The target is the PRC barrel domain of ribosome maturation factor RimM from Halalkalibacterium halodurans.

Target sequence, whose residues take no prefix: EGEFFYHEIIGCSVVTIAGEELGKVKEILSPGANDVWVVQCRRGGKDLLIPYIEQVVKQVDLEKQQITIEPMEGL

Starting antibody Fv, with heavy (H:) and light (L:) chains each numbered sequentially: VH: EVKLQESGPSLVKPSQTLSLTCSVTGDPITFFAYSWIRQFPGNRLEYMGFVKYDGSTYYNPSLKSRISITRDTSKNQYYLDLNSVTTEDTAVYYCANSQGAYWGQGTTVTVSS VL: DIELTQSPATLSVTPGNSVSISCRASQSITYDGKIAILFWYQQKSHESPRLLIKYAFALDSGIPSRFSGSGSGTDFTLSINSVETEDLAVYFCQQLKDNRHTFGGGTKLEIK

Computed backbone of the complex, before any changes:
Amino acid sequence: EGEFFYHEIIGCSVVTIAGEELGKVKEILSPGANDVWVVQCRRGGKDLLIPYIEQVVKQVDLEKQQITIEPMEGL
Amino acid sequence: EVKLQESGPSLVKPSQTLSLTCSVTGDPITFFAYSWIRQFPGNRLEYMGFVKYDGSTYYNPSLKSRISITRDTSKNQYYLDLNSVTTEDTAVYYCANSQGAYWGQGTTVTVSS
Amino acid sequence: DIELTQSPATLSVTPGNSVSISCRASQSITYDGKIAILFWYQQKSHESPRLLIKYAFALDSGIPSRFSGSGSGTDFTLSINSVETEDLAVYFCQQLKDNRHTFGGGTKLEIK
């Protein structure tokens, strides 16, 4: 459990475990084994690149279209 | 867009404490981790440490007894204190976000008598 | 600590040719065989480092497509296809696994 179709992930809101809304997923790079989710930040600036690993992606709620992340230590 | 700017003294005497400020605009410093990195003459980069979104810190073990990184979320600033400096601490000091996408310009600090 | 060894230390190239720069880690920095938290930077004289690549392969915004990254485990490569004179710089790798942030020693790219 942790595989998702890309159309299910694109458009989801990304929030931190503290509840801060960061932006929405706009794109997925290198699909398959090396997924990196590209988040268009709500506040503008460079896109945020989220590695799809369990240390970072804590919850994917497709009904709410919301992804919860815990930034990796040092991220 | 996130911008970082270092400020502080350019000259510090041996045995004193080097204190630097990083001012961050564009994002609250509570979103991610923010780092201090230095570059010695000869281009070698050394990661010094970070303060993460919840205020906790992590320090390079080689500096652990001398380094302190703190922050003031109301000013959106974070700070470096490096105690008991020697001439070996002469370097360009950078603040950066932990994702590496945004770096300050760097500030040159010389430690000499 | 995880040491990063870059090779070569200096590289000379004629514009239009391609180069590769190696970064080798003293132990695996790949999470479960999936993603390495390995970044590549370009630093021109008198400038801050500029992020080129995240996660071994992902170009940062605005980076020309002639730059690419690859590798996994302990062996990583930055490639520059059709080098331009503006690519004169020192290139660094950085890894962040388990908060053991380290940098490689740098590779100086010189243009003939």
């Amino acid at each position: 459990e942790g595989e998702f179709f890309y159309h299910e992930i694109i458009g989801c809101s990304v929030v931190t475990i503290a509840g801060e809304e960061l932006g929405k997923v706009k794109e997925i790079l290198s699909p398959g084994a090396n997924d990196v989710w590209v988040v268009q930040c709500r506040r503008g600036g460079k896109d945020l690149l989220i590695p799809y690993i369990e240390q970072v992606v804590k919850q994917v709620d497709l009904e709410k279209q919301q992804i919860t992340i815990e930034p990796m230590e040092g991220l | 867009e996130v911008k970082l700017q270092e400020s502080g003294p350019s000259l510090v005497k041996p045995s004193q404490t080097l204190s630097l400020t990083c001012s961050v605009t564009g994002d609250p410093i509570t979103f991610f981790a923010y780092s201090w990195i230095r570059q010695f003459p000869g281009n070698r980069l050394e990661y010094m440490g970070f303060v993460k979104y919840d205020g906790s810190t992590y320090y390079n073990p080689s500096l652990k007894s001398r380094i302190s990184i703190t922050r003031d979320t109301s000013k959106n600033q974070y700070y470096l204190d490096l105690n008991s400096v020697t001439t070996e601490d002469t370097a360009v000091y950078y603040c950066a976000n932990s994702q590496g996408a945004y770096w300050g310009q760097g500030t040159t600090v010389t430690v000499s008598s | 600590d995880i040491e990063l060894t870059q090779s070569p230390a200096t590289l000379s190239v004629t514009p239009g040719n391609s180069v590769s720069i190696s970064c080798r880690a003293s132990q695996s920095i790949t999470y479960d065989g999936k993603i390495a938290i390995l970044f590549w930077y370009q630093q021109k004289s008198h400038e801050s480092p500029r992020l080129l690549i995240k996660y071994a392969f992902a170009l940062d915004s605005g980076i020309p497509s002639r730059f690419s990254g690859s590798g996994s485990g302990t062996d990583f490569t930055l490639s520059i296809n059709s080098v331009e004179t503006e690519d004169l710089a020192v290139y660094f790798c950085q890894q962040l696994k388990d908060n053991r942030h380290t940098f490689g020693g740098g590779t100086k790219l010189e243009i003939k």

Every structure and outcome here comes from computed predictions, with nothing measured.

Problem: What happens with H:K52Y in CDR-H2 and H:Y102M in CDR-H3?

Solution: The variant scores far below the start, which remains the running best. H:K52 only grazes E73, whereas H:Y102 lies against K46 and hydrogen-bonds to its backbone. Methionine cannot make that bond, but the variant has no reliable placement on the target, so the cause stays uncertain.

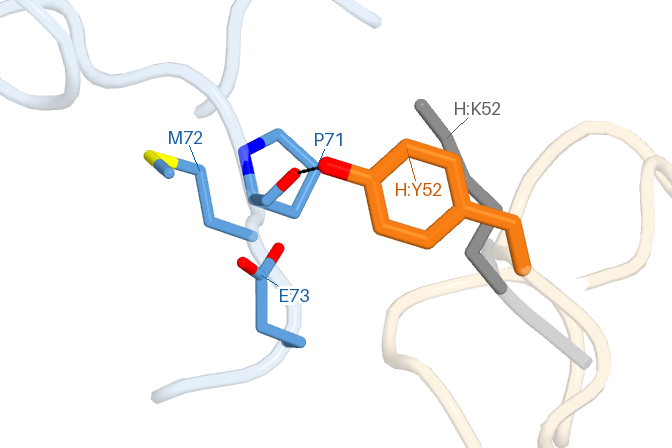
H:K52Y, with the old side chain in gray, the new one in orange, and target residues P71, M72 and E73 in blue. Dashes in these pictures mark polar contacts in a single prediction; the discussion ignores those that don't recur across predictions.

Problem: How does the design respond to H:G26N in CDR-H1 and H:F50Y in CDR-H2?

Solution: It scores about level with the running best, and neither swap is kept. H:N26 loses the glycine's faint touch on R43, while H:Y50 keeps E73 but leaves G74. Nearby, H:F31 lets go of R43 and H:F32 of L22, suggesting that some of this packing is dispensable.

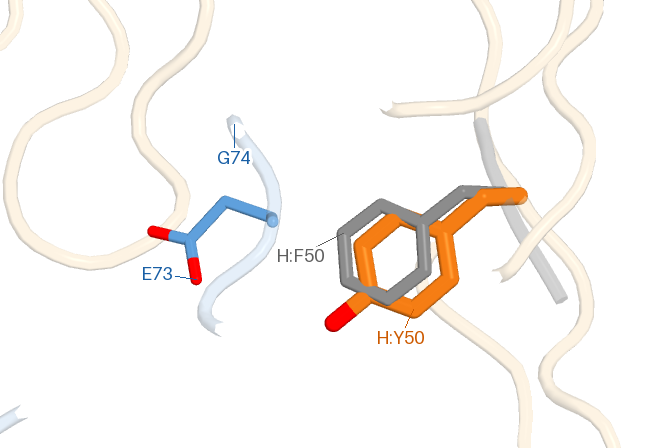
H:F50Y beside target residues E73 and G74.

Problem: What comes of pairing L:Y55Q in CDR-L2 with L:N99R in CDR-L3?

Solution: This pair scores far below the running best. L:Y55 covers the hydrophobic patch of V36, L49 and P51 and hydrogen-bonds to the L49 backbone, while L:N99 rests on E73. Glutamine probably replaces the broad ring poorly, though there is no trustworthy model of the new complex to check.

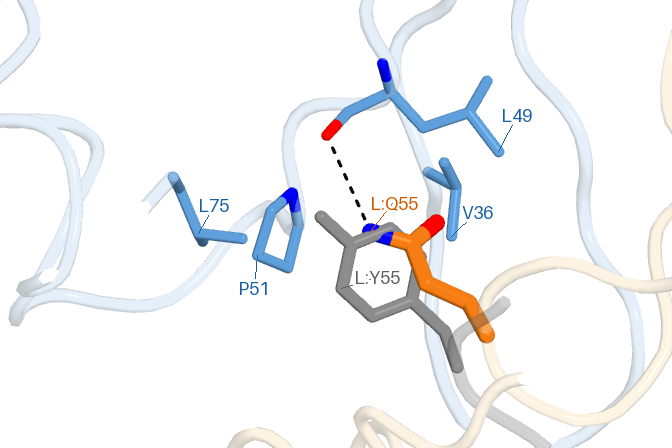
L:Y55Q with target residues V36, L49, P51 and L75.

Problem: How do H:Y53H in CDR-H2 and L:I35A in CDR-L1 fare?

Solution: They score below the running best. Histidine still meets P71 but loses the tyrosine's hydrogen bond to E70. Alanine hardly reaches N34, P51 and I53, where isoleucine fits snugly. Either shortened side chain could explain the drop.

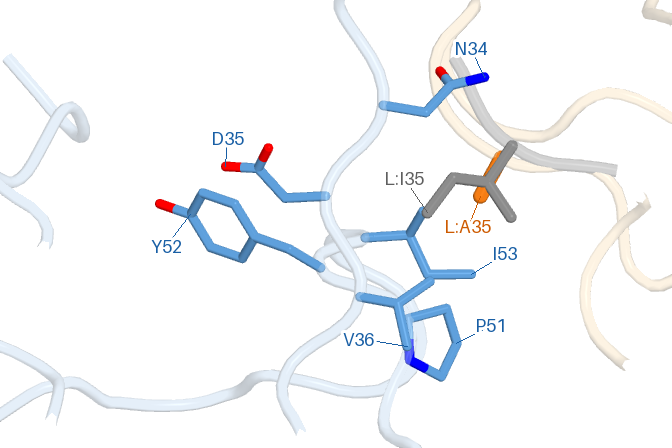
L:I35A near target residues N34, P51 and I53.

Problem: What about H:Y53F, together with L:Y31E in CDR-L1?

Solution: The variant scores below the running best. H:F53 contacts A18 and P71 but has no hydroxyl for E70. L:E31 keeps I53 and Q55 and adds a hydrogen bond to Q55, yet gives up M72. The E70 bond is a recurring suspect, although neither variant at H:Y53 isolates it.

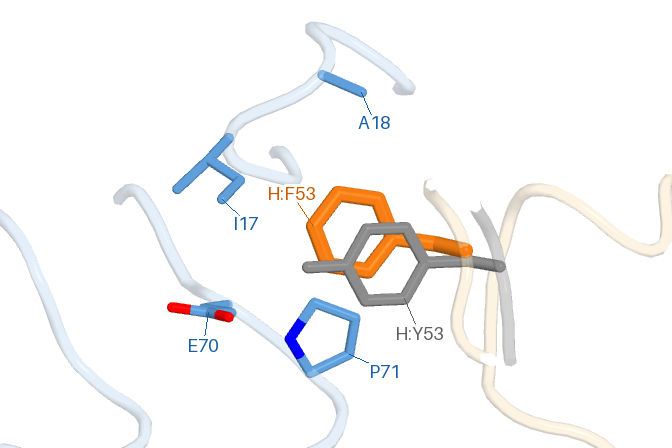
H:Y53F with target residues I17, A18, E70 and P71.

Problem: Where do H:A33Y in CDR-H1 and L:D60N in CDR-L2 leave the design?

Solution: It scores below the running best. H:Y33 exchanges alanine's light touch on G74 and L75 for packing against M72 and E73, and L:K54 gains a hydrogen bond to the G74 backbone. Neutral L:N60, however, loses the salt bridge to K46, which may outweigh those gains.

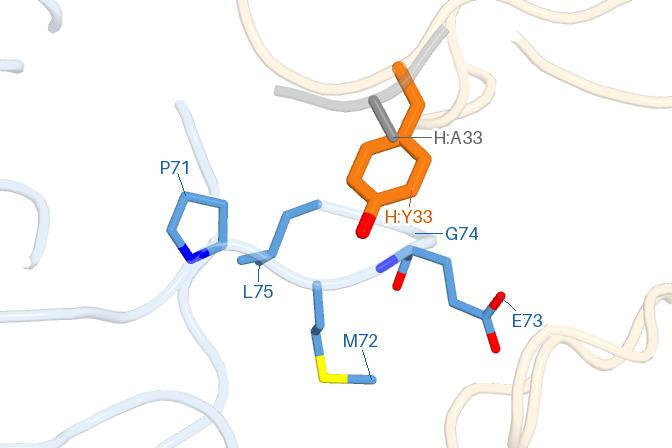
H:A33Y along target residues P71 to L75.

Problem: What follows from H:S98G in CDR-H3 and L:Y55R in CDR-L2?

Solution: The result scores far below the running best, and its binding position cannot be modelled with confidence. The swaps remove a serine lying against G74 and L75 and put a charge where L:Y55 covers hydrophobic residues. As with glutamine, losing that ring is a plausible cause.

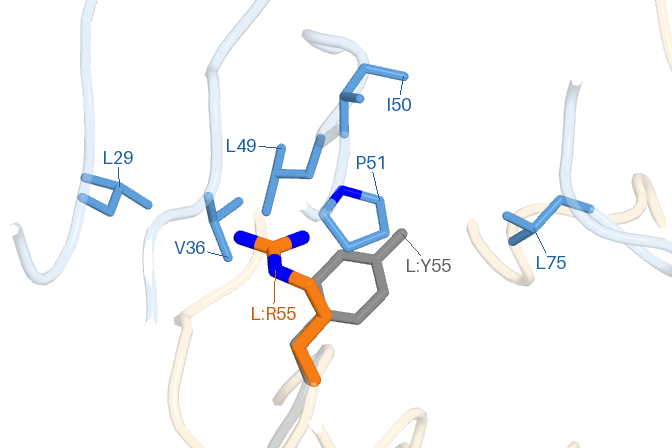
L:Y55R, with the variant laid onto the earlier design's pose, near target residues V36, L49 and P51.

Problem: What is the effect of H:F31I in CDR-H1 and L:I37M in CDR-L1?

Solution: The variant scores above the start and becomes the running best, carrying both swaps forward. H:I31 contacts only E20, where phenylalanine also reaches L22 and R43. L:M37 meets M72, as isoleucine does. Flexible methionine may fit there more comfortably, but the contacts do not explain the gain.

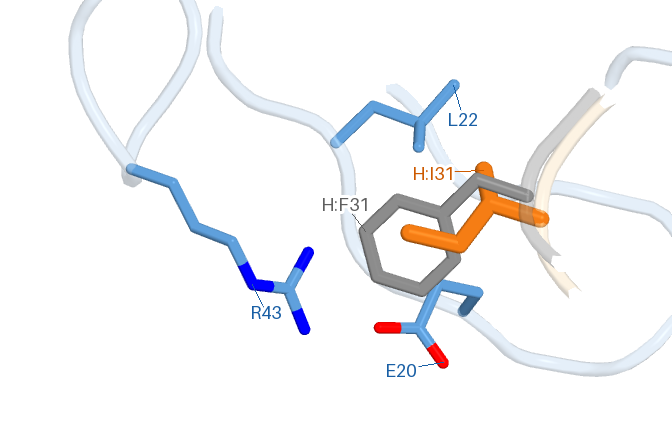
H:F31I with target residues E20, L22 and R43.

Problem: How do L:F57Y in CDR-L2 and L:L96W in CDR-L3 compare?

Solution: Together they score far below the running best. L:Y57 keeps V36 but trades L29 and N34 for P31. L:W96 leaves the leucine's partner, L75, for M72, E73 and G74. Although L:K34 gains N34, H:F32 loses P71 and L:S61 loses its bond to the D47 backbone, so the added bulk may be shifting the wider interface.

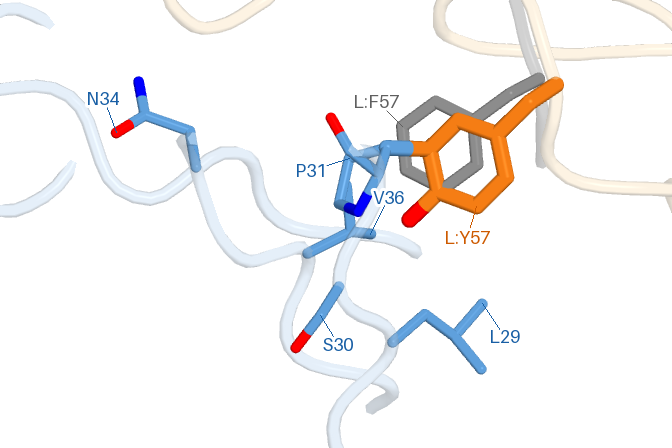
L:F57Y among target residues L29, P31, N34 and V36.

Problem: What do H:A33H in CDR-H1 and H:A101Q in CDR-H3 do?

Solution: They score above the running best, and both are kept. In the preceding model, H:A33 lies against G74 and L75, with a backbone hydrogen bond to L75; histidine reaches P71 and M72 instead. H:Q101 replaces alanine's backbone bond to K46 with packing on that lysine and a hydrogen bond to the D47 backbone. Longer polar side chains may suit these exposed loops, though the credit cannot be divided.

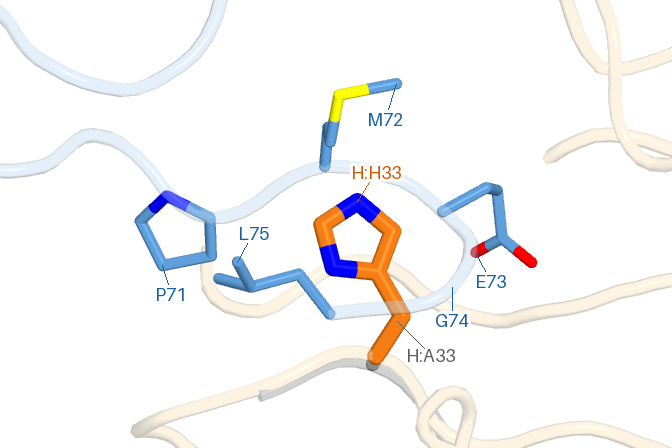
H:A33H along target residues P71 to L75.

Problem: How does the design take H:I31P in CDR-H1 and H:S98R in CDR-H3?

Solution: It scores far below the running best. Proline leaves E20 and only brushes L75. Arginine bonds to the E73 backbone in place of serine's bonds to the G74 and L75 backbones. Despite gains elsewhere, the H:D27 salt bridge to R43 disappears and H:F32 loses L22 and P71. Rigid proline or bulky arginine could be displacing CDR-H1.

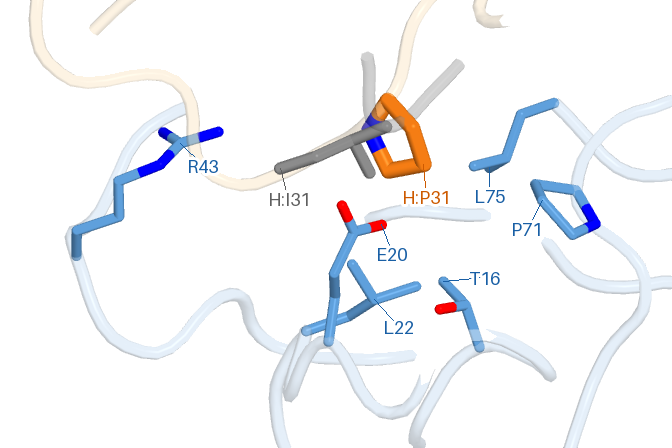
H:I31P with target residues including E20, L22, R43 and L75.

Problem: What if H:H33A restores the alanine while L:I35G changes CDR-L1?

Solution: That variant scores below the running best. Alanine gives up P71 and M72 for a faint touch on E73. Glycine loses P51 and scarcely meets N34 or I53. Both swaps strip away packing, so both may contribute.

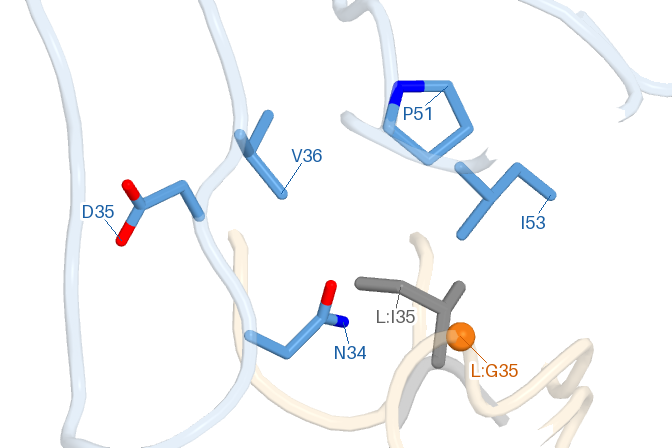
L:I35G near target residues N34, P51 and I53.

Problem: How does tryptophan fare through H:F50W in CDR-H2 and H:Y102W in CDR-H3?

Solution: The pair scores far below the running best. The new rings keep their respective partners, E73 and K46, but H:W102 lacks the tyrosine's hydrogen bond to the K46 backbone. L:K54 also loses its bond to the G74 backbone. Larger rings apparently do not compensate, and the result fits the earlier suspicion that H:Y102 matters.

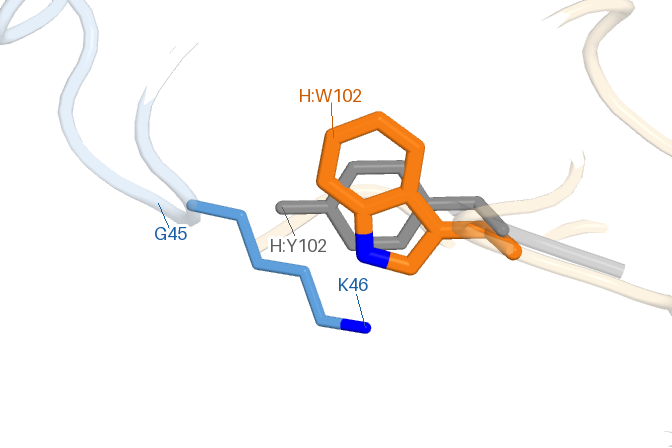
H:Y102W beside target residues G45 and K46.

Problem: What happens when H:S98G is paired with L:D60P in CDR-L2?

Solution: This combination scores below the running best. Glycine preserves the backbone bond with G74 but loses serine's bond to L75. Proline forfeits the K46 salt bridge and just grazes L49, while neighbouring L:S61 loses its bond to the D47 backbone. New contacts elsewhere, including H:Q99 on L48, seem insufficient to offset these polar losses.

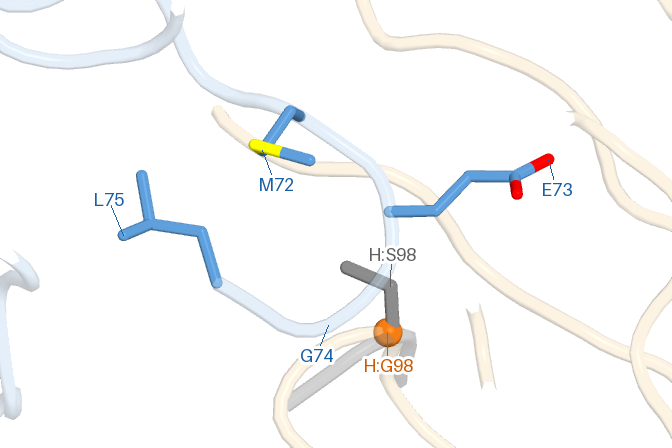
H:S98G with target residues M72 to L75.

Problem: Where do L:I35V in CDR-L1 and the framework swap L:K54Y land?

Solution: They score below the running best. Valine holds P51 and I53 but not N34, and tyrosine holds L49 but lacks lysine's bond to the G74 backbone. H:H33 and H:Q99 gain hydrogen bonds while H:F32, L:K34 and L:F39 lose contacts, making a single cause hard to identify.

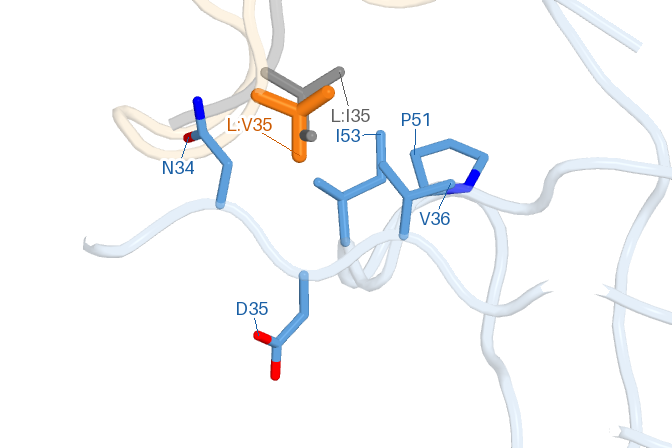
L:I35V near target residues N34, P51 and I53.

Problem: What results from L:Y31K in CDR-L1 and L:N99G in CDR-L3?

Solution: The variant scores above the running best and takes its place. L:K31 retains the tyrosine's packing on I53, Q55 and M72 and adds a hydrogen bond to Q55, as suits a long carbon chain with a polar tip. L:G99, like the asparagine, only skims E73. L:K34 gains I53 and L:S61 a further bond to D47, while L:Y55 loses its bond to L49. The lysine may be responsible, but so may the loop freedom that glycine allows.

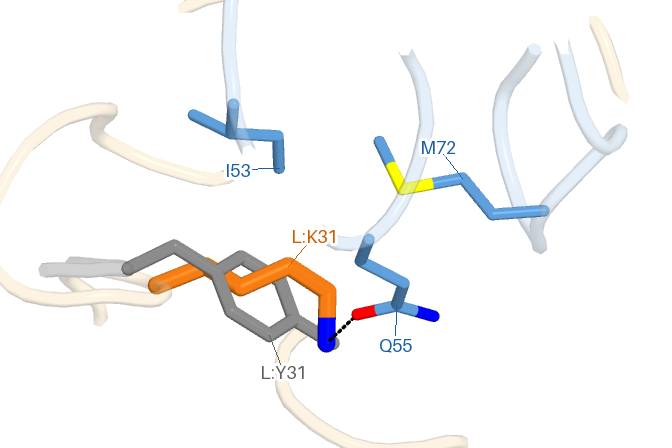
L:Y31K with target residues I53, Q55 and M72.

Problem: How does H:H33A do alongside L:K97Y in CDR-L3?

Solution: It scores below the running best. Here histidine contacts P71 and E73, whereas alanine settles against G74 and L75 with a backbone bond to L75. L:S61 also loses its new bond to D47. Neither L:K97 nor L:Y97 consistently meets the target, which points toward the missing histidine, though an indirect effect of the tyrosine is possible.

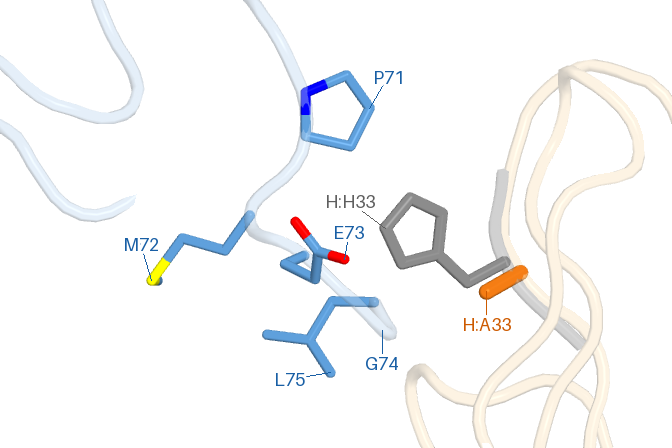
H:H33A along target residues P71 to L75.

The overall best design carries H:F31I, H:A33H, H:A101Q, L:Y31K, L:I37M and L:N99G. It scores far above the start, and its interface is predicted with confidence.

Its sequence: VH: EVKLQESGPSLVKPSQTLSLTCSVTGDPITIFHYSWIRQFPGNRLEYMGFVKYDGSTYYNPSLKSRISITRDTSKNQYYLDLNSVTTEDTAVYYCANSQGQYWGQGTTVTVSS VL: DIELTQSPATLSVTPGNSVSISCRASQSITKDGKIAMLFWYQQKSHESPRLLIKYAFALDSGIPSRFSGSGSGTDFTLSINSVETEDLAVYFCQQLKDGRHTFGGGTKLEIK

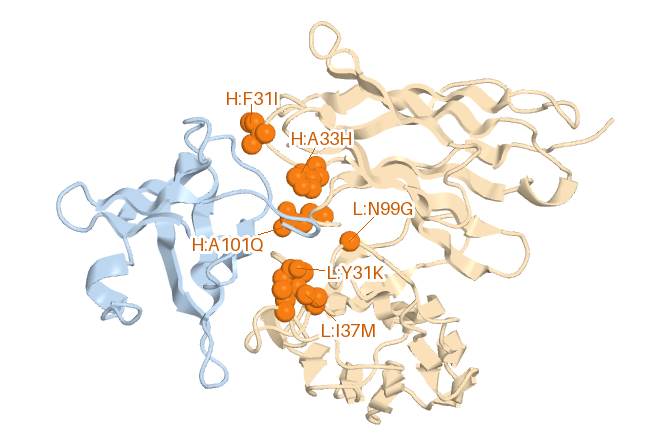
The whole final complex, with the target in pale blue, the binder in pale orange and side chains that differ from the start as orange spheres.

The predictions favor a binder that covers this target's hydrophobic surface with closely fitting side chains. On the light chain, that means aromatic L:Y55 over L49 and P51, L:F57 against L29, P31 and V36, branched L:I35 on P51 and I53, and flexible L:M37 at M72. On the heavy chain, the H:F32 ring spans L22, L48, P71 and L75, with H:I31 beside E20 and the compact H:H33 ring against P71 and E73.

Around that packing, the models favor well-placed polar groups. K46 and D47 take a negative charge at L:D60 and hydrogen bonds from L:S61, H:Q101 and H:Y102. H:D27 pairs with R43, the H:Y53 hydroxyl with E70, and L:K31 with Q55, while small H:S98 and long L:K54 hold the G74 backbone.

Because the swaps come in pairs, the warnings are inferences too. The predictions argue against replacing the tyrosines H:Y53, H:Y102 or L:Y55, shrinking L:I35 or H:H33, removing the charge of L:D60, or exchanging H:S98 for glycine or arginine. Every variant that introduces tryptophan or proline also scores below its running best.